A nanobody against a YecA family protein

The surface we are looking at is a mostly helical patch on a YecA family protein from Pseudomonadota, where hydrophobic side chains lie among charged ones. The binder covering it is a nanobody. All the structures and changes in binding that follow come from computation, and none has been measured.

The target sequence: MFDDANGPKLIYSKYGGPIEEDGITVEVRIYRLETSNEWTLEVVDDTGTSTVWEGTFSSDREAFIEFKLTVEEEGMVTFLNDPLDSEVAPVVRH

The starting nanobody: QVQLQESGGGLVQPGGSLRLSCAASGTGALRGIAGWYRQAPGKERELVASIFRGNDTIYAESVEGRFTISRDNVKNTLYLQMNSLKPEDTAMYYCRDFGSNSWGQGTQVTVSS

Here is the predicted structure of the unmutated complex.
């Protein structure tokens, strides 16, 4: 049947995928609508907790750099289900 | 605070080469993620190349195979080797230290016959 053909399609970047650092594995999702040139960064931990950046990136490479920056500054633990922090989504930096 | 100063820009013919340098000062400068951006007149600033703490690199598709980012931790300097230059590479080039979110003032590259 043609269910998927009738919905909007997402394009996933090759820079996404499972990434392990510091003994923690997350799924990095870098995607855009096929009709858009703007990329979204989402990181999902092994329990399904999702971190989605507010705003978009002009390239998948910049989204990937933002992921690496976040890991460098805050560690992979920032993506785990952490009740200590506010629920505020990270914001794309310039 | 981290301070960055680019140099090495200039006028060059298509097919030519230039090497940009970014000298850094300040605690921790250029030790983590660093990169080069460029901005052509009337366009938004775009990432050209970045180098990570482990010295892995990524490049904009438009420059891959022609440009090489590197750094010298002893001299505290980031480089961009630009080969096979095209008129489309004409822009102001900026060095960025991602850890401090510091930018240099830029160096102009003009590729023209």
């Amino acid at each position: 049947m043609f269910d998927d053909a009738n919905g909007p399609k997402l394009i996933y970047s090759k820079y996404g995928g499972p990434i392990e650092e510091d003994g923690i594995t997350v799924e990095v999702r870098i995607y855009r609508l096929e009709t858009s040139n703007e990329w979204t960064l989402e990181v999902v931990d092994d329990t399904g907790t999702s971190t989605v950046w507010e705003g978009t990136f002009s390239s998948d490479r910049e989204a990937f750099i933002e992921f690496k920056l976040t890991v460098e500054e805050e560690g992979m633990v920032t993506f785990l289900n952490d009740p200590l922090d506010s629920e505020v989504a990270p914001v794309v930096r310039h | 605070q981290v301070q960055l100063q680019e140099s090495g820009g200039g006028l060059v013919q298509p097919g030519g080469s230039l090497r940009l340098s970014c000298a850094a000062s300040g605690t921790g400068a250029l030790r983590g993620i660093a990169g080069w951006y460029r901005q052509a007149p009337g366009k938004e600033r775009e990432l050209v190349a970045s180098i990570f703490r482990g010295n892995d690199t990524i490049y904009a598709e438009s420059v891959e195979g022609r440009f090489t980012i590197s750094r010298d931790n002893v001299k505290n300097t980031l480089y961009l080797q630009m080969n096979s230059l095209k008129p489309e590479d004409t822009a102001m080039y900026y060095c960025r230290d991602f850890g401090s979110n510091s930018w240099g003032q830029g160096t102009q590259v003009t590729v023209s016959s």

Numbering runs sequentially along each chain, with no antibody scheme. On the target, F64, I65 and L69 are flanked by R61, E62, K68, E72 and E73. The nanobody meets them with I33 from CDR1, framework residue L47, S50, F52, R53 and I58 from CDR2, and F98 from CDR3. Every mutation is in the nanobody, and each variant is made from, and compared with, the best design so far, which we call the parent.

Benchmarked against the parent, the I58W variant ranks far lower for predicted binding. In CDR2, I58 rests against the target's R61 and I65. With tryptophan there, the complex cannot be modelled reliably, so we have no new contacts to read. The double ring may simply be too large for the space isoleucine fills.

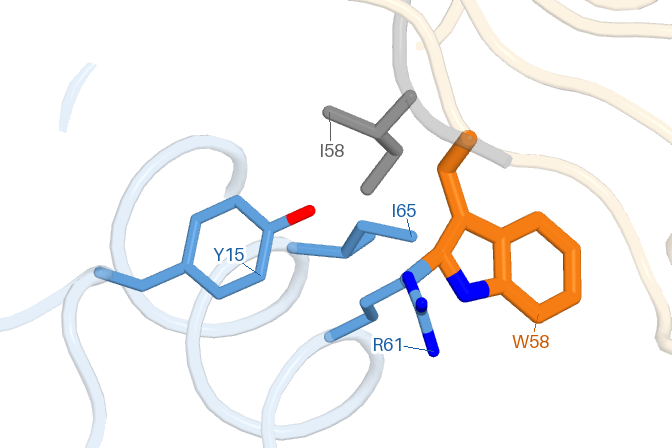
I58W is shown near the target's Y15, R61 and I65, with the old side chain gray, the new one orange and target residues blue. Only one of the repeated predictions is pictured each time, with dashes for its possible hydrogen bonds; some don't hold up in repeat predictions, and the text doesn't count them.

Predicted affinity following R53H turns out lower. Also in CDR2, R53 forms a salt bridge with the target's E72. Histidine still lies against that glutamate and hydrogen bonds to it, but it is shorter and mostly uncharged. The inference is that a hydrogen bond does not make up for the lost charge pair.

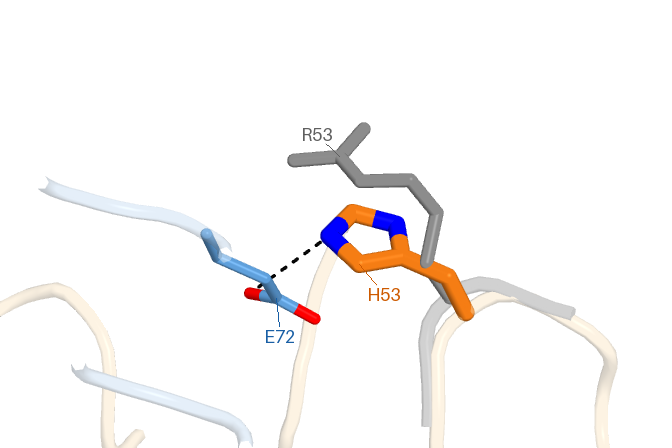
R53H is shown with the target's E72.

Next, D56E versus the parent: stronger predicted binding. The CDR2 aspartate has no consistent contact with the target, while glutamate, one carbon longer, just reaches the target's K68. Bringing a negative charge nearer that lysine plausibly helps, although the contact is marginal. D56E is carried forward into the new parent.

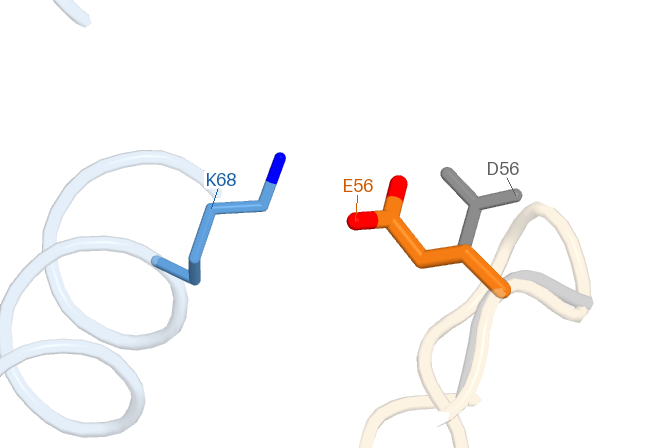
D56E is shown with the target's K68.

The effect of R96Q on modelled binding is a reduction. At the base of CDR3, R96 brushes the target's loop residues R93 and H94. Glutamine gives up those contacts, while the nanobody's L47 gains one with the target's R61. Such light contacts hardly explain the drop, and arginine may also help shape its own loop.

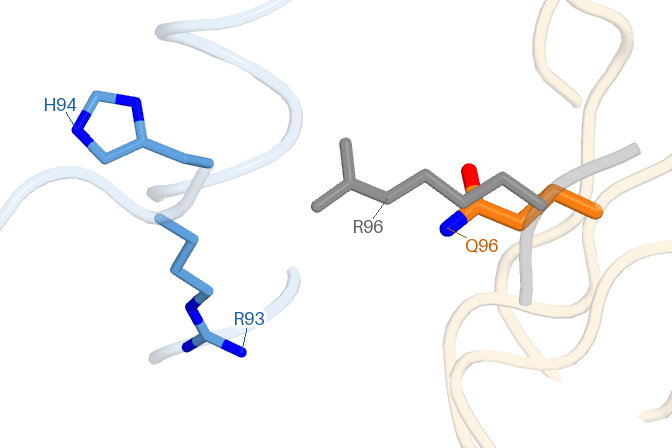
R96Q is shown with the target's R93 and H94.

The R53Y+Y59S variant ranks far below the parent for predicted binding. No dependable pose emerges. Tyrosine cannot reproduce the salt bridge from R53 to the target's E72, and serine removes a CDR2 ring that grazes the target's R61. Losing the charge fits what we saw with histidine, but the two mutations cannot be separated here.

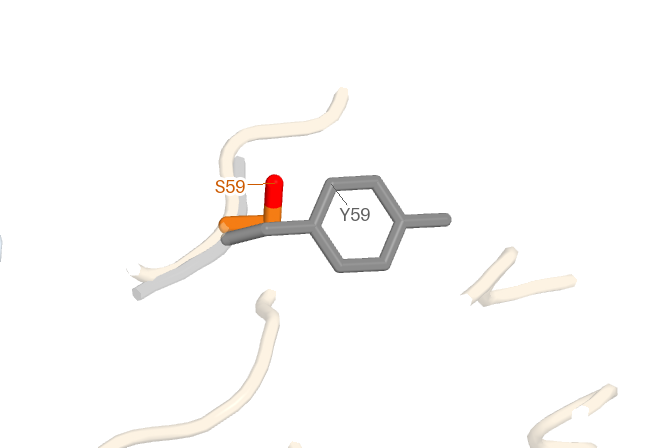
Y59S is shown with no target residue close enough to draw.

With G99R, computed affinity turns out lower. This CDR3 position makes only glancing contact with the target's L69 and E73, whether it is glycine or arginine, and no salt bridge appears. Meanwhile, the nanobody's F98 loses its contact with L69, and L47 loses the target's E62. Glycine may allow a loop shape that seats the neighbouring phenylalanine.

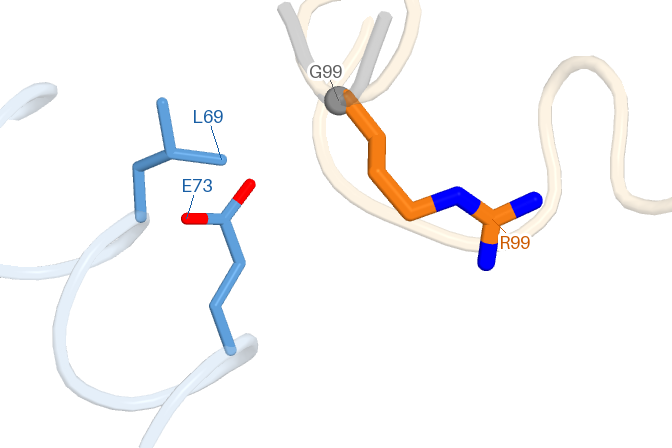
G99R is shown with the target's L69 and E73.

Now S50Y+Y59F versus the parent: much weaker predicted binding. The nanobody has no reliable placement on the target. S50 is a small residue facing the target's I65, so a tyrosine could crowd the interface there. Y59F only removes a hydroxyl at the edge, near the target's R61. Crowding seems the likelier cause, though neither mutation is tested alone.

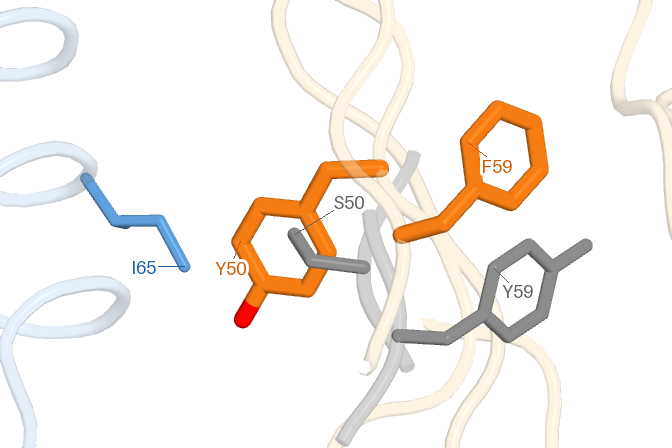
S50Y+Y59F is shown with the target's I65.

The predicted effect of L30D+N55G, judged against the parent, is an improvement. Neither position 30 in CDR1 nor position 55 in CDR2 keeps contact with the target, before or after. The changes appear in the framework, where Y37 now meets the target's E62, and L47 trades I65 for R61. An indirect adjustment of the fit is possible, but we cannot credit either mutation individually. Both join D56E in the parent.

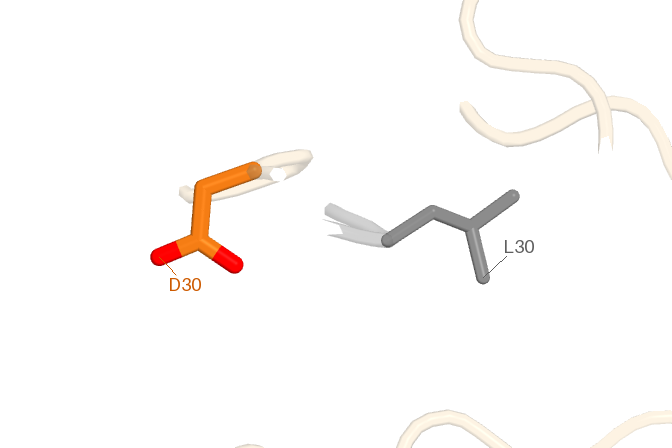
L30D is shown with the old binder laid onto the new pose and no target residue close enough to draw.

Set against this parent, N101S ranks lower for predicted binding. In CDR3, N101 lightly touches the target's H94, and the shorter serine no longer does so consistently. Reach toward that target loop may matter, though so faint a contact is only a partial explanation.

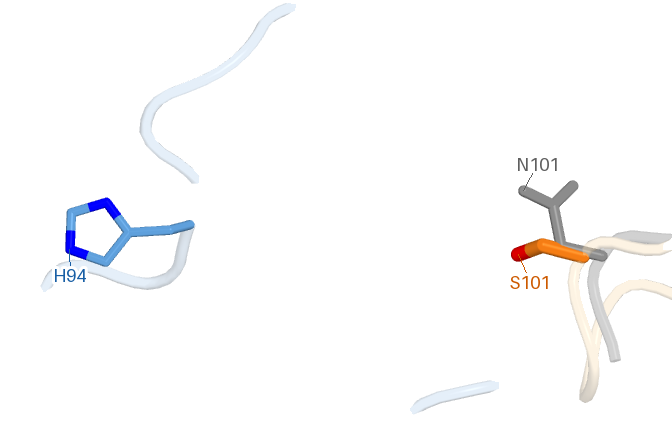
N101S is shown with the target's H94.

Expected affinity after F52Q+N101T turns out far lower. The ring of F52 lies against the target's F64, I65 and K68, and N101 skims H94. With glutamine and threonine in their places, the modelled pose is uncertain. A polar amide is probably a poor cover for that hydrophobic surface, but we have just seen that changing position 101 can carry a cost too.

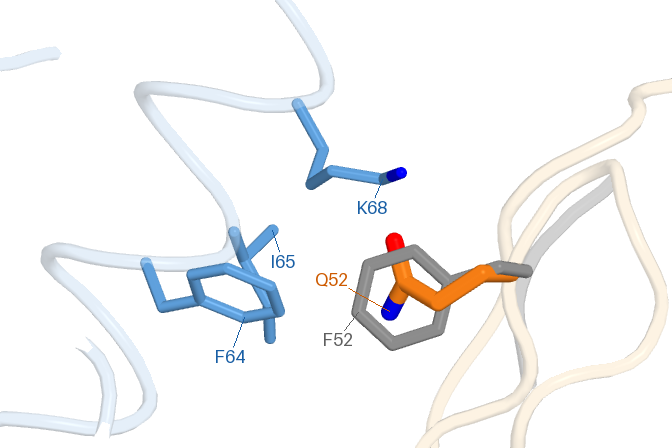
F52Q is shown with the target's F64, I65 and K68, with the variant laid onto the earlier design's pose.

Then I33E+G99N versus the parent: far weaker in the prediction. Again there is no trustworthy pose. In CDR1, I33 nestles against the target's K68, L69 and E72, so glutamate would put a negative charge beside both a leucine and another glutamate. G99N also replaces the flexible glycine near the target's L69 and E73. Either could contribute.

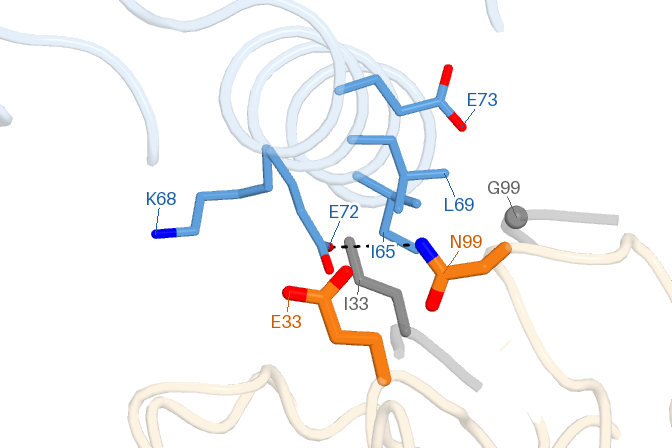
I33E+G99N is shown with the target's I65, K68, L69, E72 and E73.

The effect of R31L+S50G on computed binding is an improvement. Position 31 in CDR1 has no lasting target contact as either arginine or leucine. S50 by now only grazes the target's I65, and glycine gives up even that. The contacts do not explain the gain. Extra room at position 50 would fit the earlier tyrosine result, but R31L could equally be responsible. Both mutations pass into the parent.

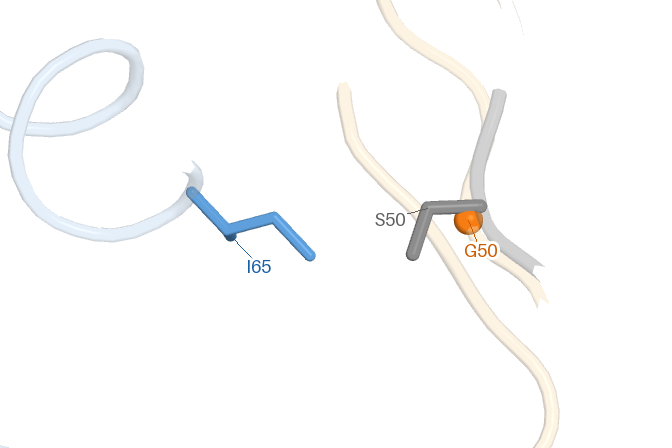
S50G is shown with the target's I65.

Compared with that parent, I58K+G99N ranks far lower for predicted binding. The complex has no well-defined arrangement. I58 now contacts the target's Y15 as well as R61 and I65, and lysine would bring a positive charge close to that arginine. Together with the tryptophan result, this suggests a site suited to a compact hydrophobic residue, although G99N, beside the target's L69 and E73, may share the blame.

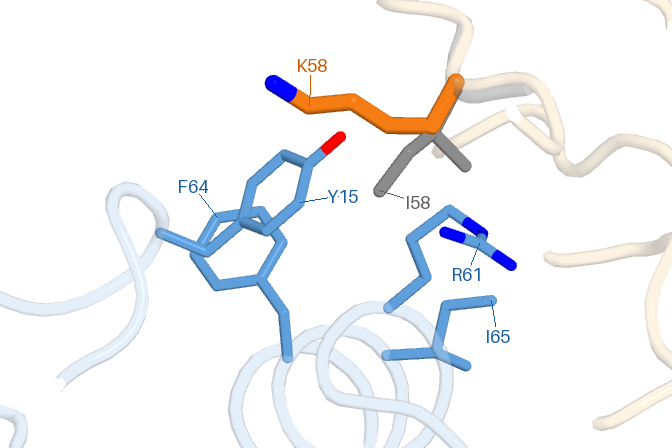
I58K is shown with the target's Y15, R61, F64 and I65, with the variant laid onto the earlier design's pose.

Modelled affinity following I33Y+Y59W turns out much lower. Tyrosine keeps the contacts of I33 with the target's K68, L69 and E72, and adds a hydrogen bond to E72. Position 59 goes from brushing the target's R61 to a backbone hydrogen bond with Y15. The nanobody's E56 gains a salt bridge to K68, and both E56 and I58 reach F64.

There are losses as well: L47 leaves the target's E62, I58 leaves R61, and R53 no longer lies snugly along E72. One or both larger rings may be displacing the nanobody, so new hydrogen bonds need not mean a better fit.

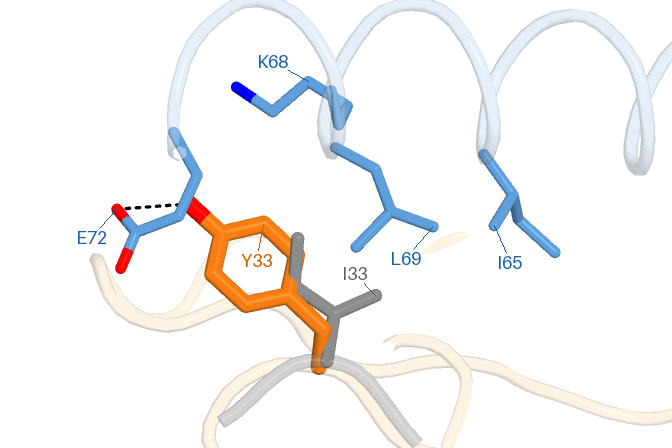
I33Y is shown with the target's I65, K68, L69 and E72.

Now I33P versus the parent: much weaker predicted binding. Proline keeps the target's L69 and E72 but loses K68, and L47 loses E62. The nanobody's E56 gains a salt bridge to K68, while R53 and Y59 gain backbone hydrogen bonds to E72 and Y15, respectively. This variant isolates position 33, and suggests that these polar gains cannot replace the fit of isoleucine. Proline may also distort CDR1.

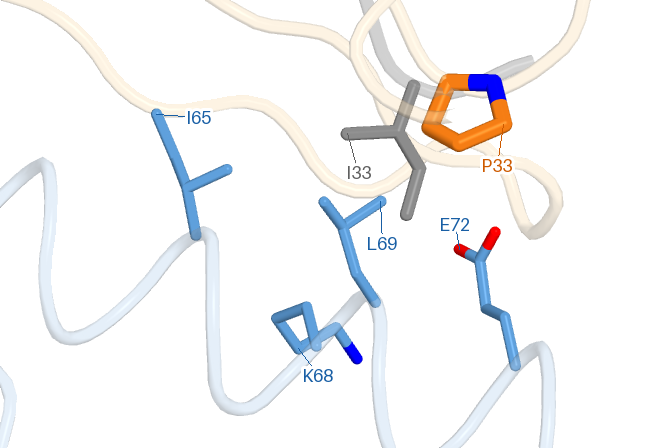
I33P is shown with the target's I65, K68, L69 and E72.

The effect of I33F+R96K on predicted binding is a large reduction. Phenylalanine retains the target's K68, L69 and E72 and extends to I65, but Y37 loses the target's E62 and L47 loses R61. Lysine keeps the charge at position 96 yet, like glutamine, has no consistent contact with the target's R93 or H94. Shape may matter at both sites, beyond hydrophobicity or charge, though their contributions are entangled.

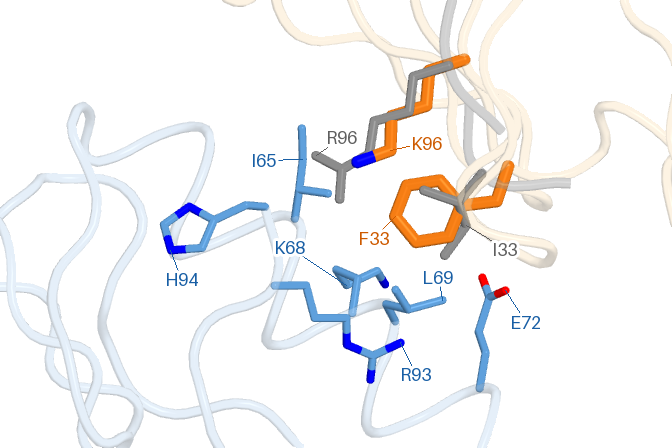
I33F+R96K is shown with the target's I65, K68, L69, E72, R93 and H94.

Benchmarked against the parent, F52Q+Y59N ranks far lower for predicted binding. No credible pose is found. The nanobody loses the ring that covers the target's F64, I65 and K68, along with the tyrosine at the fringe of R61. Both variants containing F52Q behave this way, which points toward the phenylalanine, although each includes a second mutation.

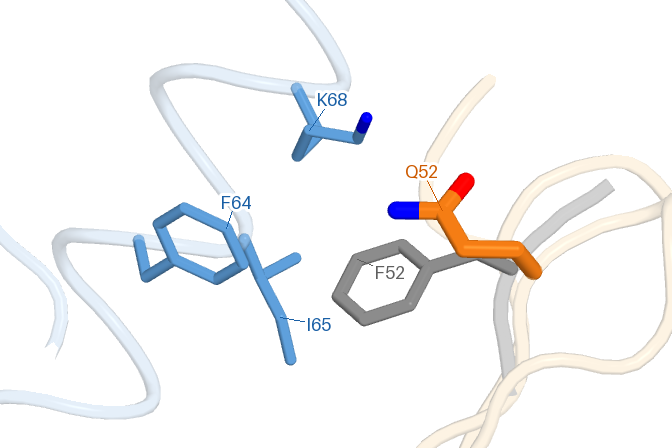
F52Q is shown with the target's F64, I65 and K68, with the variant laid onto the earlier design's pose.

The best design overall therefore carries L30D+R31L+S50G+N55G+D56E. It ranks far above the starting nanobody for predicted binding, and its interface is modelled with confidence.

The final sequence: QVQLQESGGGLVQPGGSLRLSCAASGTGADLGIAGWYRQAPGKERELVAGIFRGGETIYAESVEGRFTISRDNVKNTLYLQMNSLKPEDTAMYYCRDFGSNSWGQGTQVTVSS

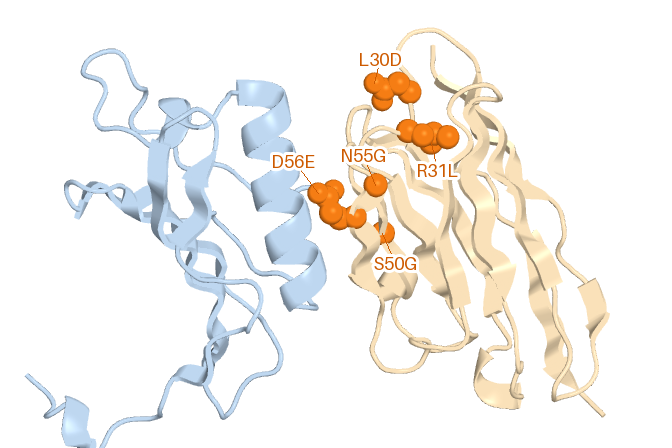
The whole final complex is shown with the target pale blue, the binder pale orange and side chains that differ from the start as orange spheres.

So what does this target want from a binder? The predictions favor a closely fitted hydrophobic cover over its helical patch. On the nanobody, that means isoleucine at 33 against K68, L69 and E72, phenylalanine at 52 against F64, I65 and K68, and isoleucine at 58 against Y15, R61 and I65. F98 covers I65 and L69, while Y37 hydrogen bonds to E62 and L47 lies against R61 and E62, though these three are never mutated.

Around that core, the predictions favor complementary charges, with arginine at 53 for the target's E72 and glutamate at 56 toward K68. They also favor keeping R96, G99 and N101 in CDR3 and, less certainly, a very small residue at 50. They argue against proline at 33, tryptophan at 58 and losing the charge at 53. From paired mutations, they also caution against aromatic rings at 33 or 50, charges at 33 or 58, and a polar residue at 52. The predicted gains all come from positions with little or no direct contact, while the main contact residues stay as they began.